A glutamate set between two histidines, in the HExxH motif typical of zinc peptidases, marked the site addressed on this target, an ImmA/IrrE family metallo-endopeptidase from Brachyspira.

Target sequence: MSIKNEYISKILEYQQNIPVPIVALSNKFGIEVFKVSNMSNNISGAIIKDNNKYTIYTNKNEPENRRRFTIAHELAHFLLHKNIIDNQCNGNLTDAKDIGIMYRSKLSTIFEREANILASEILMPIDKLKKFIYEDNIDSISKLSDIFKVSKEAIRIRTDKLENNFLIKDTIDLKK

The starting design was a 63-residue minibinder: RPERPESGVLQIDVDPKDGPLFAPYDPDAEPKSDEDARLKRFLSDLLDPIFENGEEIDPGQSA

Modelled complex:
């Protein structure tokens, strides 16, 4: 799965600021973002399409850094999967409407993995990580987590092997 | 505030991980079966907090 060049250009523009302004980036794609009180603790967030309008909802009970990742994750679904999912599922809409059955896609494991990968690339730009680590000599997972406003685990996973899968290709192997 | 949709079919993707749902949404309709009632309850539990308590995050805010 690849991303349109116009999408990449918008992402790169907003990645000039660290922490990446993920709400502003979402708004650039026409997507409003909300935080929601009294949402079930089992739900981190949702993206909802109604009449060709997409809106992202996050759980206000989640920590800020998790809400930021949730927003990036839902935006990644919009960027990577909306056309594929719309085409594959539209044939079933009439059946669901007529009999009241919700349809769920069992292809979600691959789509969720791709969404997590792109969300990580959006929030932790490889060029900014290289600069902080090698030019500014910041090698603390805790400090990098605070700089990028992502979890320590997200930093740990990202810095294990620096690689872009969806954005402009770039790699670095921190292990020798 | 987010606006409650009129009747139709919503496409919903809920994290974590149920994949996209295509959910008939008609808040005025009575359930047609026990399964339909459970699905309508799930939608109500998800959507009611959204439309009652949703706060837009401005683009200058972190989240």
């Amino acid at each position: 799965m690849s991303i349109k060049n116009e999408y990449i250009s918008k992402i790169l523009e907003y990645q000039q600021n660290i922490p990446v302004p993920i709400v502003a980036l979402s708004n650039k794609f026409g997507i409003e973002v909300f935080k929601v009180s009294n949402m079930s603790n089992n739900i981190s967030g949702a993206i909802i399409k109604d009449n060709n309008k997409y809106t992202i909802y996050t759980n206000k009970n989640e920590p800020e850094n998790r809400r930021r990742f949730t927003i990036a994750h839902e935006l990644a679904h919009f960027l990577l999967h909306k056309n594929i999912i719309d085409n594959q599922c539209n044939g079933n809409l009439t059946d669901a409407k007529d009999i009241g059955i919700m349809y769920r896609s069992k292809l979600s494991t691959i789509f969720e993995r791709e969404a997590n990968i792109l969300a990580s690339e959006i929030l932790m730009p490889i060029d900014k990580l290289k600069k902080f680590i090698y030019e500014d000599n910041i090698d603390s997972i805790s400090k990098l987590s605070d700089i990028f406003k992502v979890s320590k685990e997200a930093i740990r996973i990202r810095t294990d092997k620096l690689e872009n899968n969806f954005l402009i290709k770039d790699t670095i192997d921190l292990k020798k | 505030r987010p606006e409650r949709p009129e009747s139709g079919v919503l496409q919903i993707d809920v994290d974590p991980k149920d994949g996209p749902l295509f959910a008939p949404y008609d808040p005025d309709a009575e359930p047609k079966s026990d399964e339909d009632a459970r699905l309508k309850r799930f939608l109500s539990d998800l959507l009611d907090p959204i439309f009652e308590n949703g706060e837009e995050i401005d683009p200058g805010q972190s989240a």

All structures and outcomes here were computed rather than measured, with each mutation judged by its predicted effect on the interface.

In the starting model, the binder's first strand paired with the target backbone between S44 and K49, near the motif's E74. Its second strand lay against target M102 to R104, and its helix touched target V36, M39 and I43. A third strand paired with target K35, and the tail reached target E64, R67 and R68.

## Round 1: D15E

D15E ranked lower than the starting design, which remained the current lead. Binder D15, in the first strand, had made backbone hydrogen bonds to target S44 and G45 while lying near the like-charged E112. The variant could not be placed reliably, so its contacts were unknown. A longer acidic side chain may have worsened the repulsion.

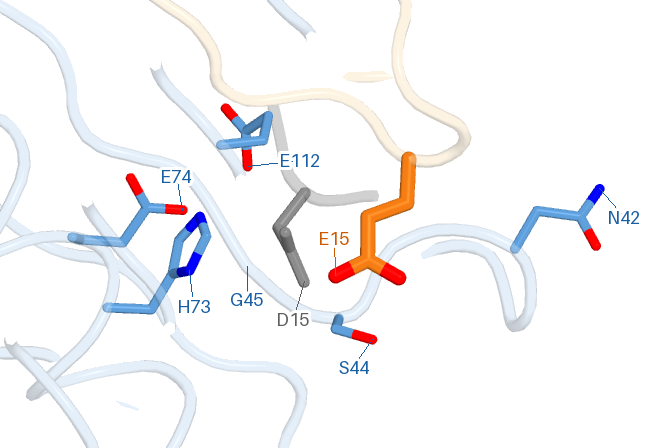
D15E laid onto the earlier design's pose, with the old side chain gray, the new one orange and target residues, including S44, G45 and E112, blue. These views use one predicted model apiece and draw its polar contacts as dashes; only those that persist from model to model count as bonds in the text.

## Round 2: P16T, P49A and E56P

Together, P16T, P49A and E56P were predicted to improve binding greatly, and all three entered the current lead. In the first strand, T16 rested against target N42, which the proline had only grazed. In the helix, A49 gave up most of the proline's contact with target N38. In the third strand, P56 stayed on target F34 and removed a negative charge near target E32.

The pose also shifted. Binder K17 gained hydrogen bonds to the backbone of target N41 and N42, and binder D13 met target I47, while some contacts were lost, including that of binder I50 with target V36. Longer backbone pairing may have helped, but no single mutation could be credited.

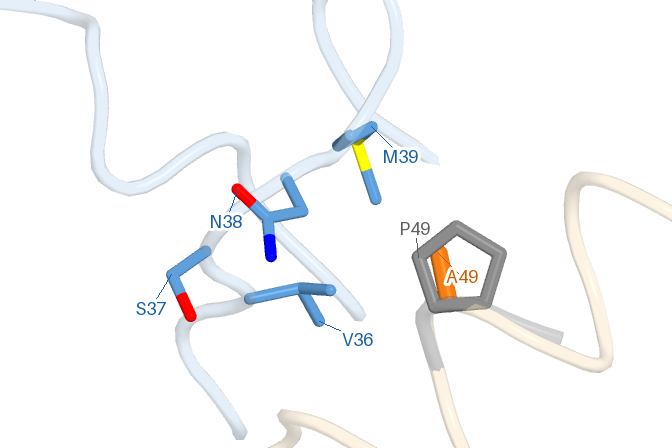
P49A beside target V36, S37, N38 and M39.

## Round 3: L10E

The modelled interaction got weaker with L10E, and the mutation was dropped. Binder L10, in the first strand, had lain against target I48 and D50. The glutamate made a backbone hydrogen bond to target K49 but left I48 while staying beside D50. Trading a hydrophobic contact for an acid next to another acid probably outweighed the new bond.

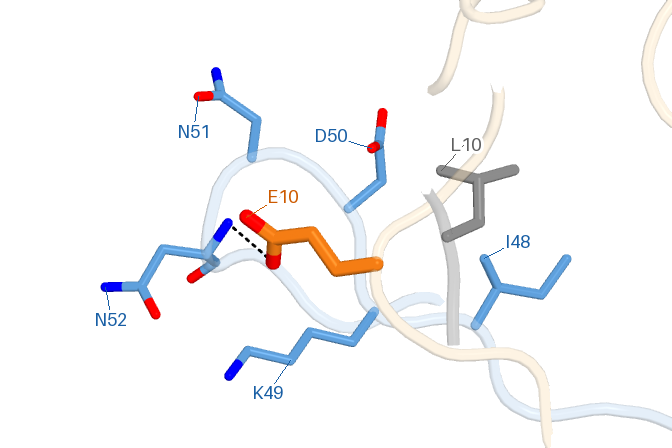
L10E with target I48, K49 and D50.

## Round 4: P2F

P2F was predicted to be neutral, leaving the current lead as it was. The proline, in the binder's N-terminal loop, had touched target F34 and Y57, whereas the phenylalanine found no lasting partner. Binder K17 also lost its hydrogen bond to target N41. Neither interaction seemed to contribute much.

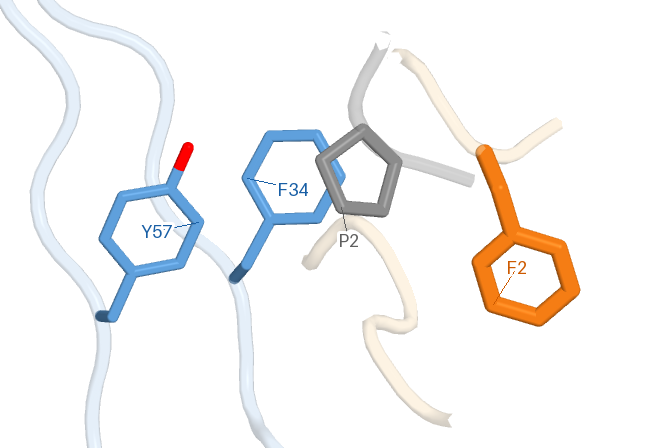
P2F near target F34 and Y57.

## Round 5: V14Y

V14Y was predicted to impair binding and was not kept. The first-strand valine had contacted target I43, and the tyrosine reached A46 as well. However, binder K17 lost its hydrogen bonds to target N41 and N42, along with its packing against N42. The bulky ring may have pushed the end of the strand out of place.

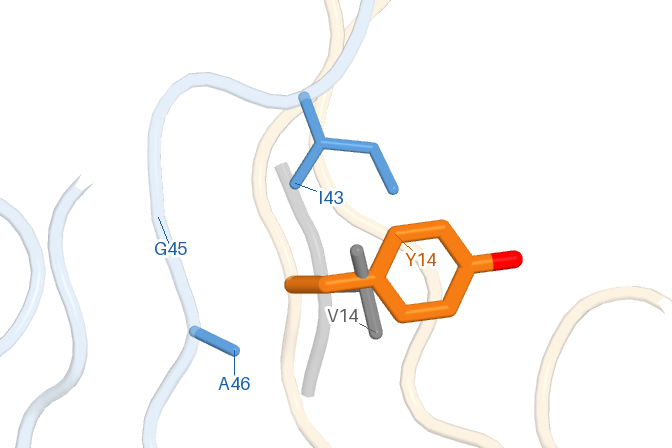
V14Y among target I43, G45 and A46.

## Round 6: E55K

The charge reversal E55K ranked lower, so the glutamate stayed. Both residues made the third strand's backbone hydrogen bond to target K35, but only glutamate formed a salt bridge with target K60. Losing that pair, and bringing a positive charge near two target lysines, was the likely cost. Binder A63 also lost its packing against target R67.

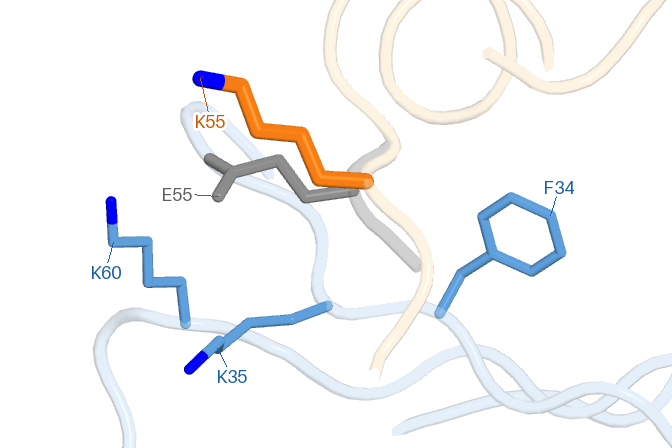
E55K alongside target F34, K35 and K60.

## Round 7: A49I

With A49I the modelled interaction got stronger, and this variant became the current lead. Like the alanine, the isoleucine only brushed target V36 to N38 and M39. The contacts changed elsewhere on the binder's helix, where I50 settled against target V36 and M39 as binder L46 left M39. The benefit may therefore have been indirect, through better seating of the helix on this hydrophobic patch.

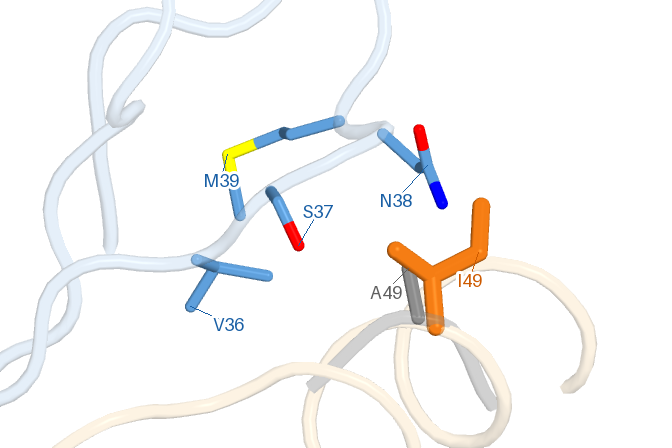
A49I next to target V36, S37, N38 and M39.

## Round 8: D13M

D13M was predicted to be beneficial and was carried forward. The first-strand aspartate had held a negative charge near target E74 and E112. Methionine preserved the backbone hydrogen bond and packing with target I47, and extended to target H77 and Y103. Nearby, binder D15 gained hydrogen bonds to target S44 and H73.

A flexible, uncharged side chain plausibly suited this spot in two ways, relieving repulsion from the glutamates and covering the two rings. This mutation could not separate those effects.

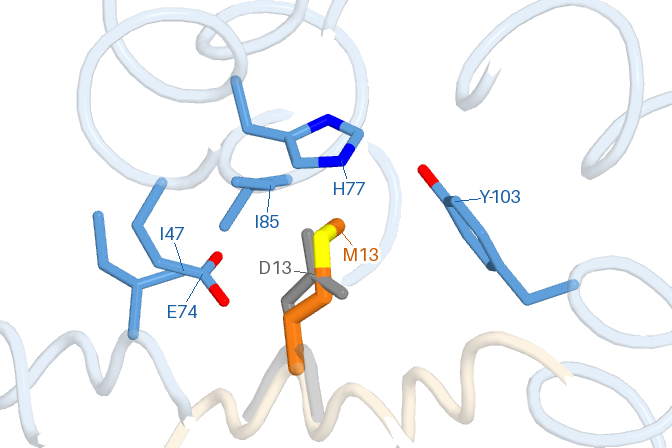
D13M with target I47, E74, H77 and Y103.

## Round 9: Q11E, D15L and P56E

The combination of Q11E, D15L and P56E ranked level with the current lead and was not adopted. Binder E11 kept its backbone bond to target K49 but lost target I85. Binder L15 kept the strand pairing and removed a charge near target E74 and E112, exchanging a hydrogen bond with target H73 for packing. Binder E56 put an acid back near target E32. Gains and losses may have cancelled, or each may have been small.

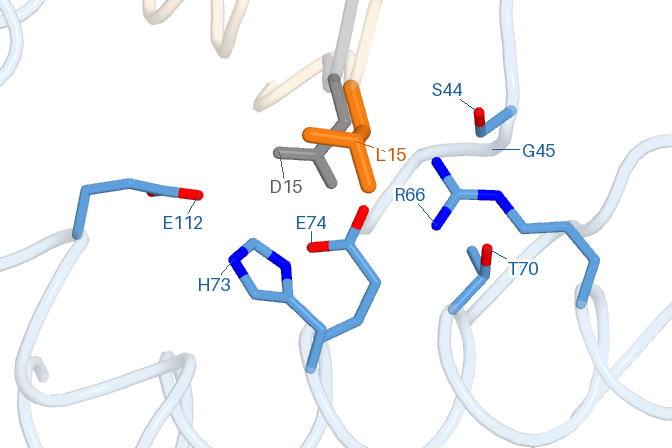
D15L amid target S44, G45, H73, E74 and E112.

## Round 10: A63V

A63V left predicted binding essentially unchanged, and alanine was retained. At the binder's C-terminus, valine preserved the contacts with target R67 and R68 and added E64 and I71, while binder S62 lost its packing against target E64. Extra hydrophobic bulk at the chain end apparently offered no net gain.

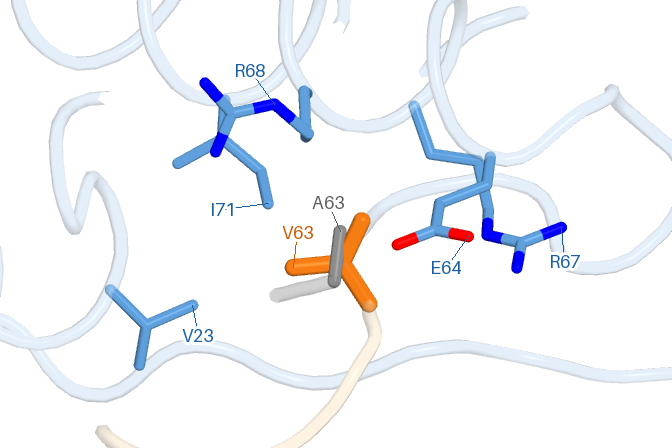
A63V beside target E64, R67, R68 and I71.

## Round 11: S33N

S33N was predicted to be neutral and was set aside. Neither serine nor asparagine in this binder loop made a persistent contact with the target, consistent with a polar position that had little part in the interface.

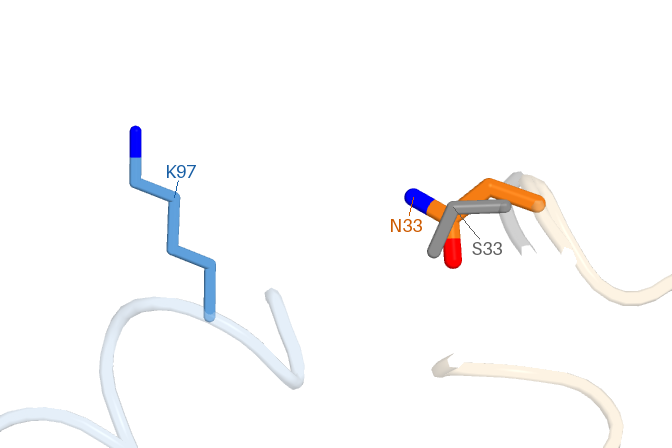
S33N shown with target K97.

## Round 12: D15F, F22P and I57L

D15F, F22P and I57L together were predicted to be strongly deleterious, and the current lead stood. Binder F15 kept the strand pairing but lost the hydrogen bond to target H73, placing its ring against that residue, E74, H77 and E112. In the second strand, binder F22 had contacted target I85, I99 and Y103 and bonded to the backbone of G100, whereas proline retained only Y103. Binder L57 reproduced the isoleucine's contacts.

F22P was a plausible cause, since proline lacks both an aromatic ring and a backbone NH. Crowding of the polar motif by F15 was another, and the effects were not isolated.

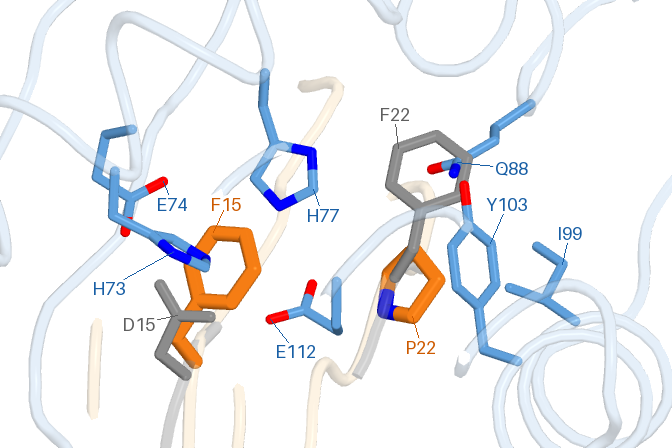
D15F and F22P with target H73, E74, H77, I99, Y103 and E112.

## Round 13: D36T

The modelled interaction was about as strong with D36T, which was not taken up. In the binder's helix, aspartate had only skimmed target A96, while threonine touched target L93. Binder F22 meanwhile lost contact with target I85, possibly offsetting any gain.

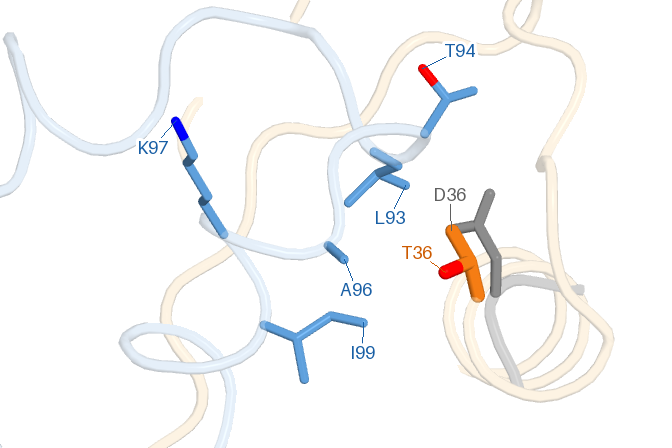
D36T near target L93 and A96.

## Round 14: N53H

N53H ranked alongside the current lead without replacing it. The asparagine, in the binder's helix, had rested on target S37. Histidine did the same and added packing and a hydrogen bond with target N38. Such a bond to a polar loop may have been worth little more than the bonds to water it replaced.

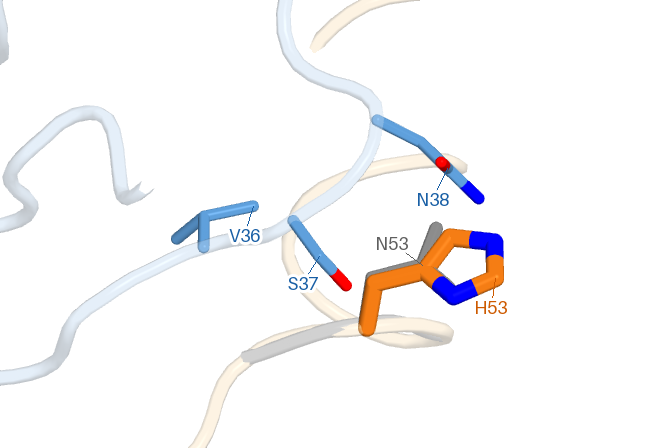
N53H beside target V36, S37 and N38.

## Round 15: L39M

L39M made no appreciable difference to predicted binding, so leucine stayed. This helix residue had lacked a stable target contact, and methionine only just reached target R104, probably too lightly to matter.

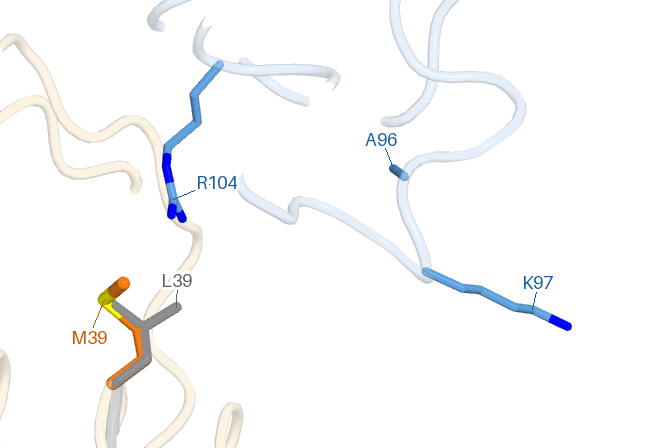
L39M with target A96, K97 and R104.

## Round 16: Q11L

The prediction for Q11L was neutral, and the current lead kept its glutamine. Leucine maintained the first strand's backbone bond to target K49 and the contacts with K49 and I85, adding target C89. Glutamine, glutamate and leucine all preserved that bond, suggesting that the backbone mattered more here than the side chain.

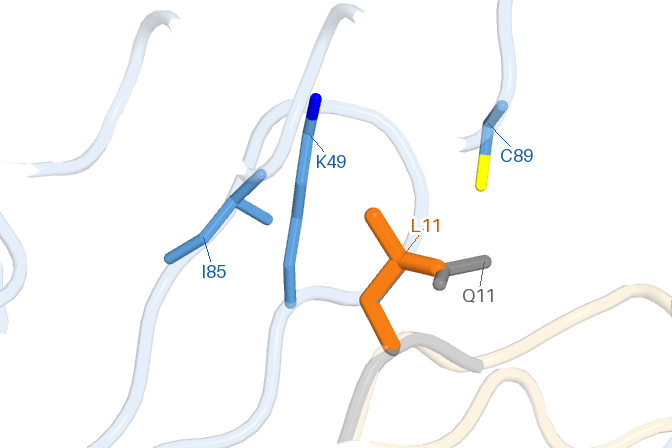
Q11L among target K49, I85 and C89.

## Round 17: R1E

R1E ranked about the same and was not retained. The binder's first residue made only glancing contact with target F34, whichever charge it carried. Binder P2 lost its contact with target Y57, again suggesting that the N-terminus contributed little.

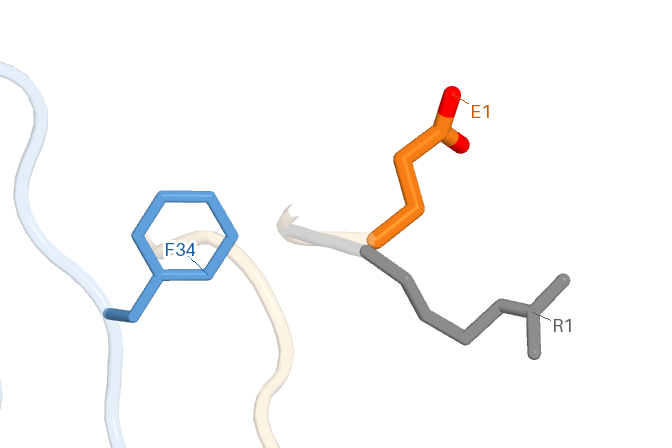
R1E near target F34.

## Round 18: P20S

P20S was predicted neither to improve nor to impair binding, and proline remained. In the second strand, serine kept the contact with target E112 and added a hydrogen bond to it. Binder D15, however, lost a hydrogen bond each to target S44 and H73, so the polar interactions may simply have been traded.

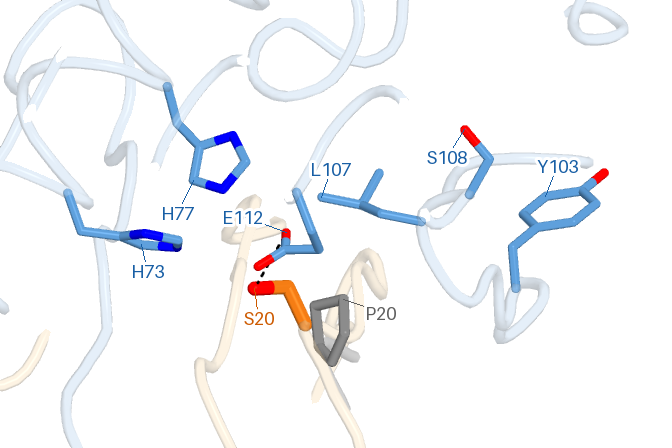
P20S with target H73, L107, S108 and E112.

## The best design and what the target wanted

The best design came from round 8 and ranked far higher than the start, with a confidently predicted interface. It carried D13M, P16T, P49I and E56P.

Final sequence: RPERPESGVLQIMVDTKDGPLFAPYDPDAEPKSDEDARLKRFLSDLLDIIFENGEPIDPGQSA

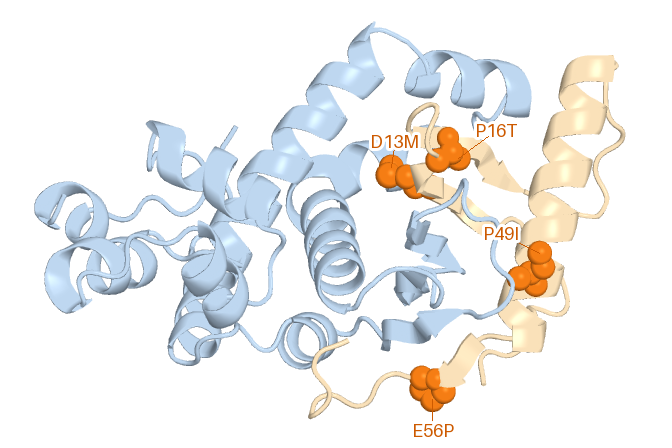
The whole final complex, with the target pale blue, the binder pale orange and side chains that differ from the start as orange spheres.

The predictions favored a binder that paired with the target's backbone in two main places: binder residues 11 to 17 along target N42 to K49, and binder residues 55 and 57 along target K35 and V33. On that frame, they favored hydrophobic leucine at binder position 10, compact valine at 14, uncharged methionine at 13 reaching target H77 and Y103, and an acid at 55 facing target K60. Isoleucine was preferred to alanine at 49, with binder I50 covering target V36 and M39. Support for binder T16, P56 and an aromatic F22 came only from combined mutations.

The changes to avoid, by these predictions, were glutamate at binder position 10 or 15, tyrosine at 14, lysine at 55, and the combination of F15, P22 and L57. Mutations at the chain ends and added peripheral contacts brought no clear predicted benefit.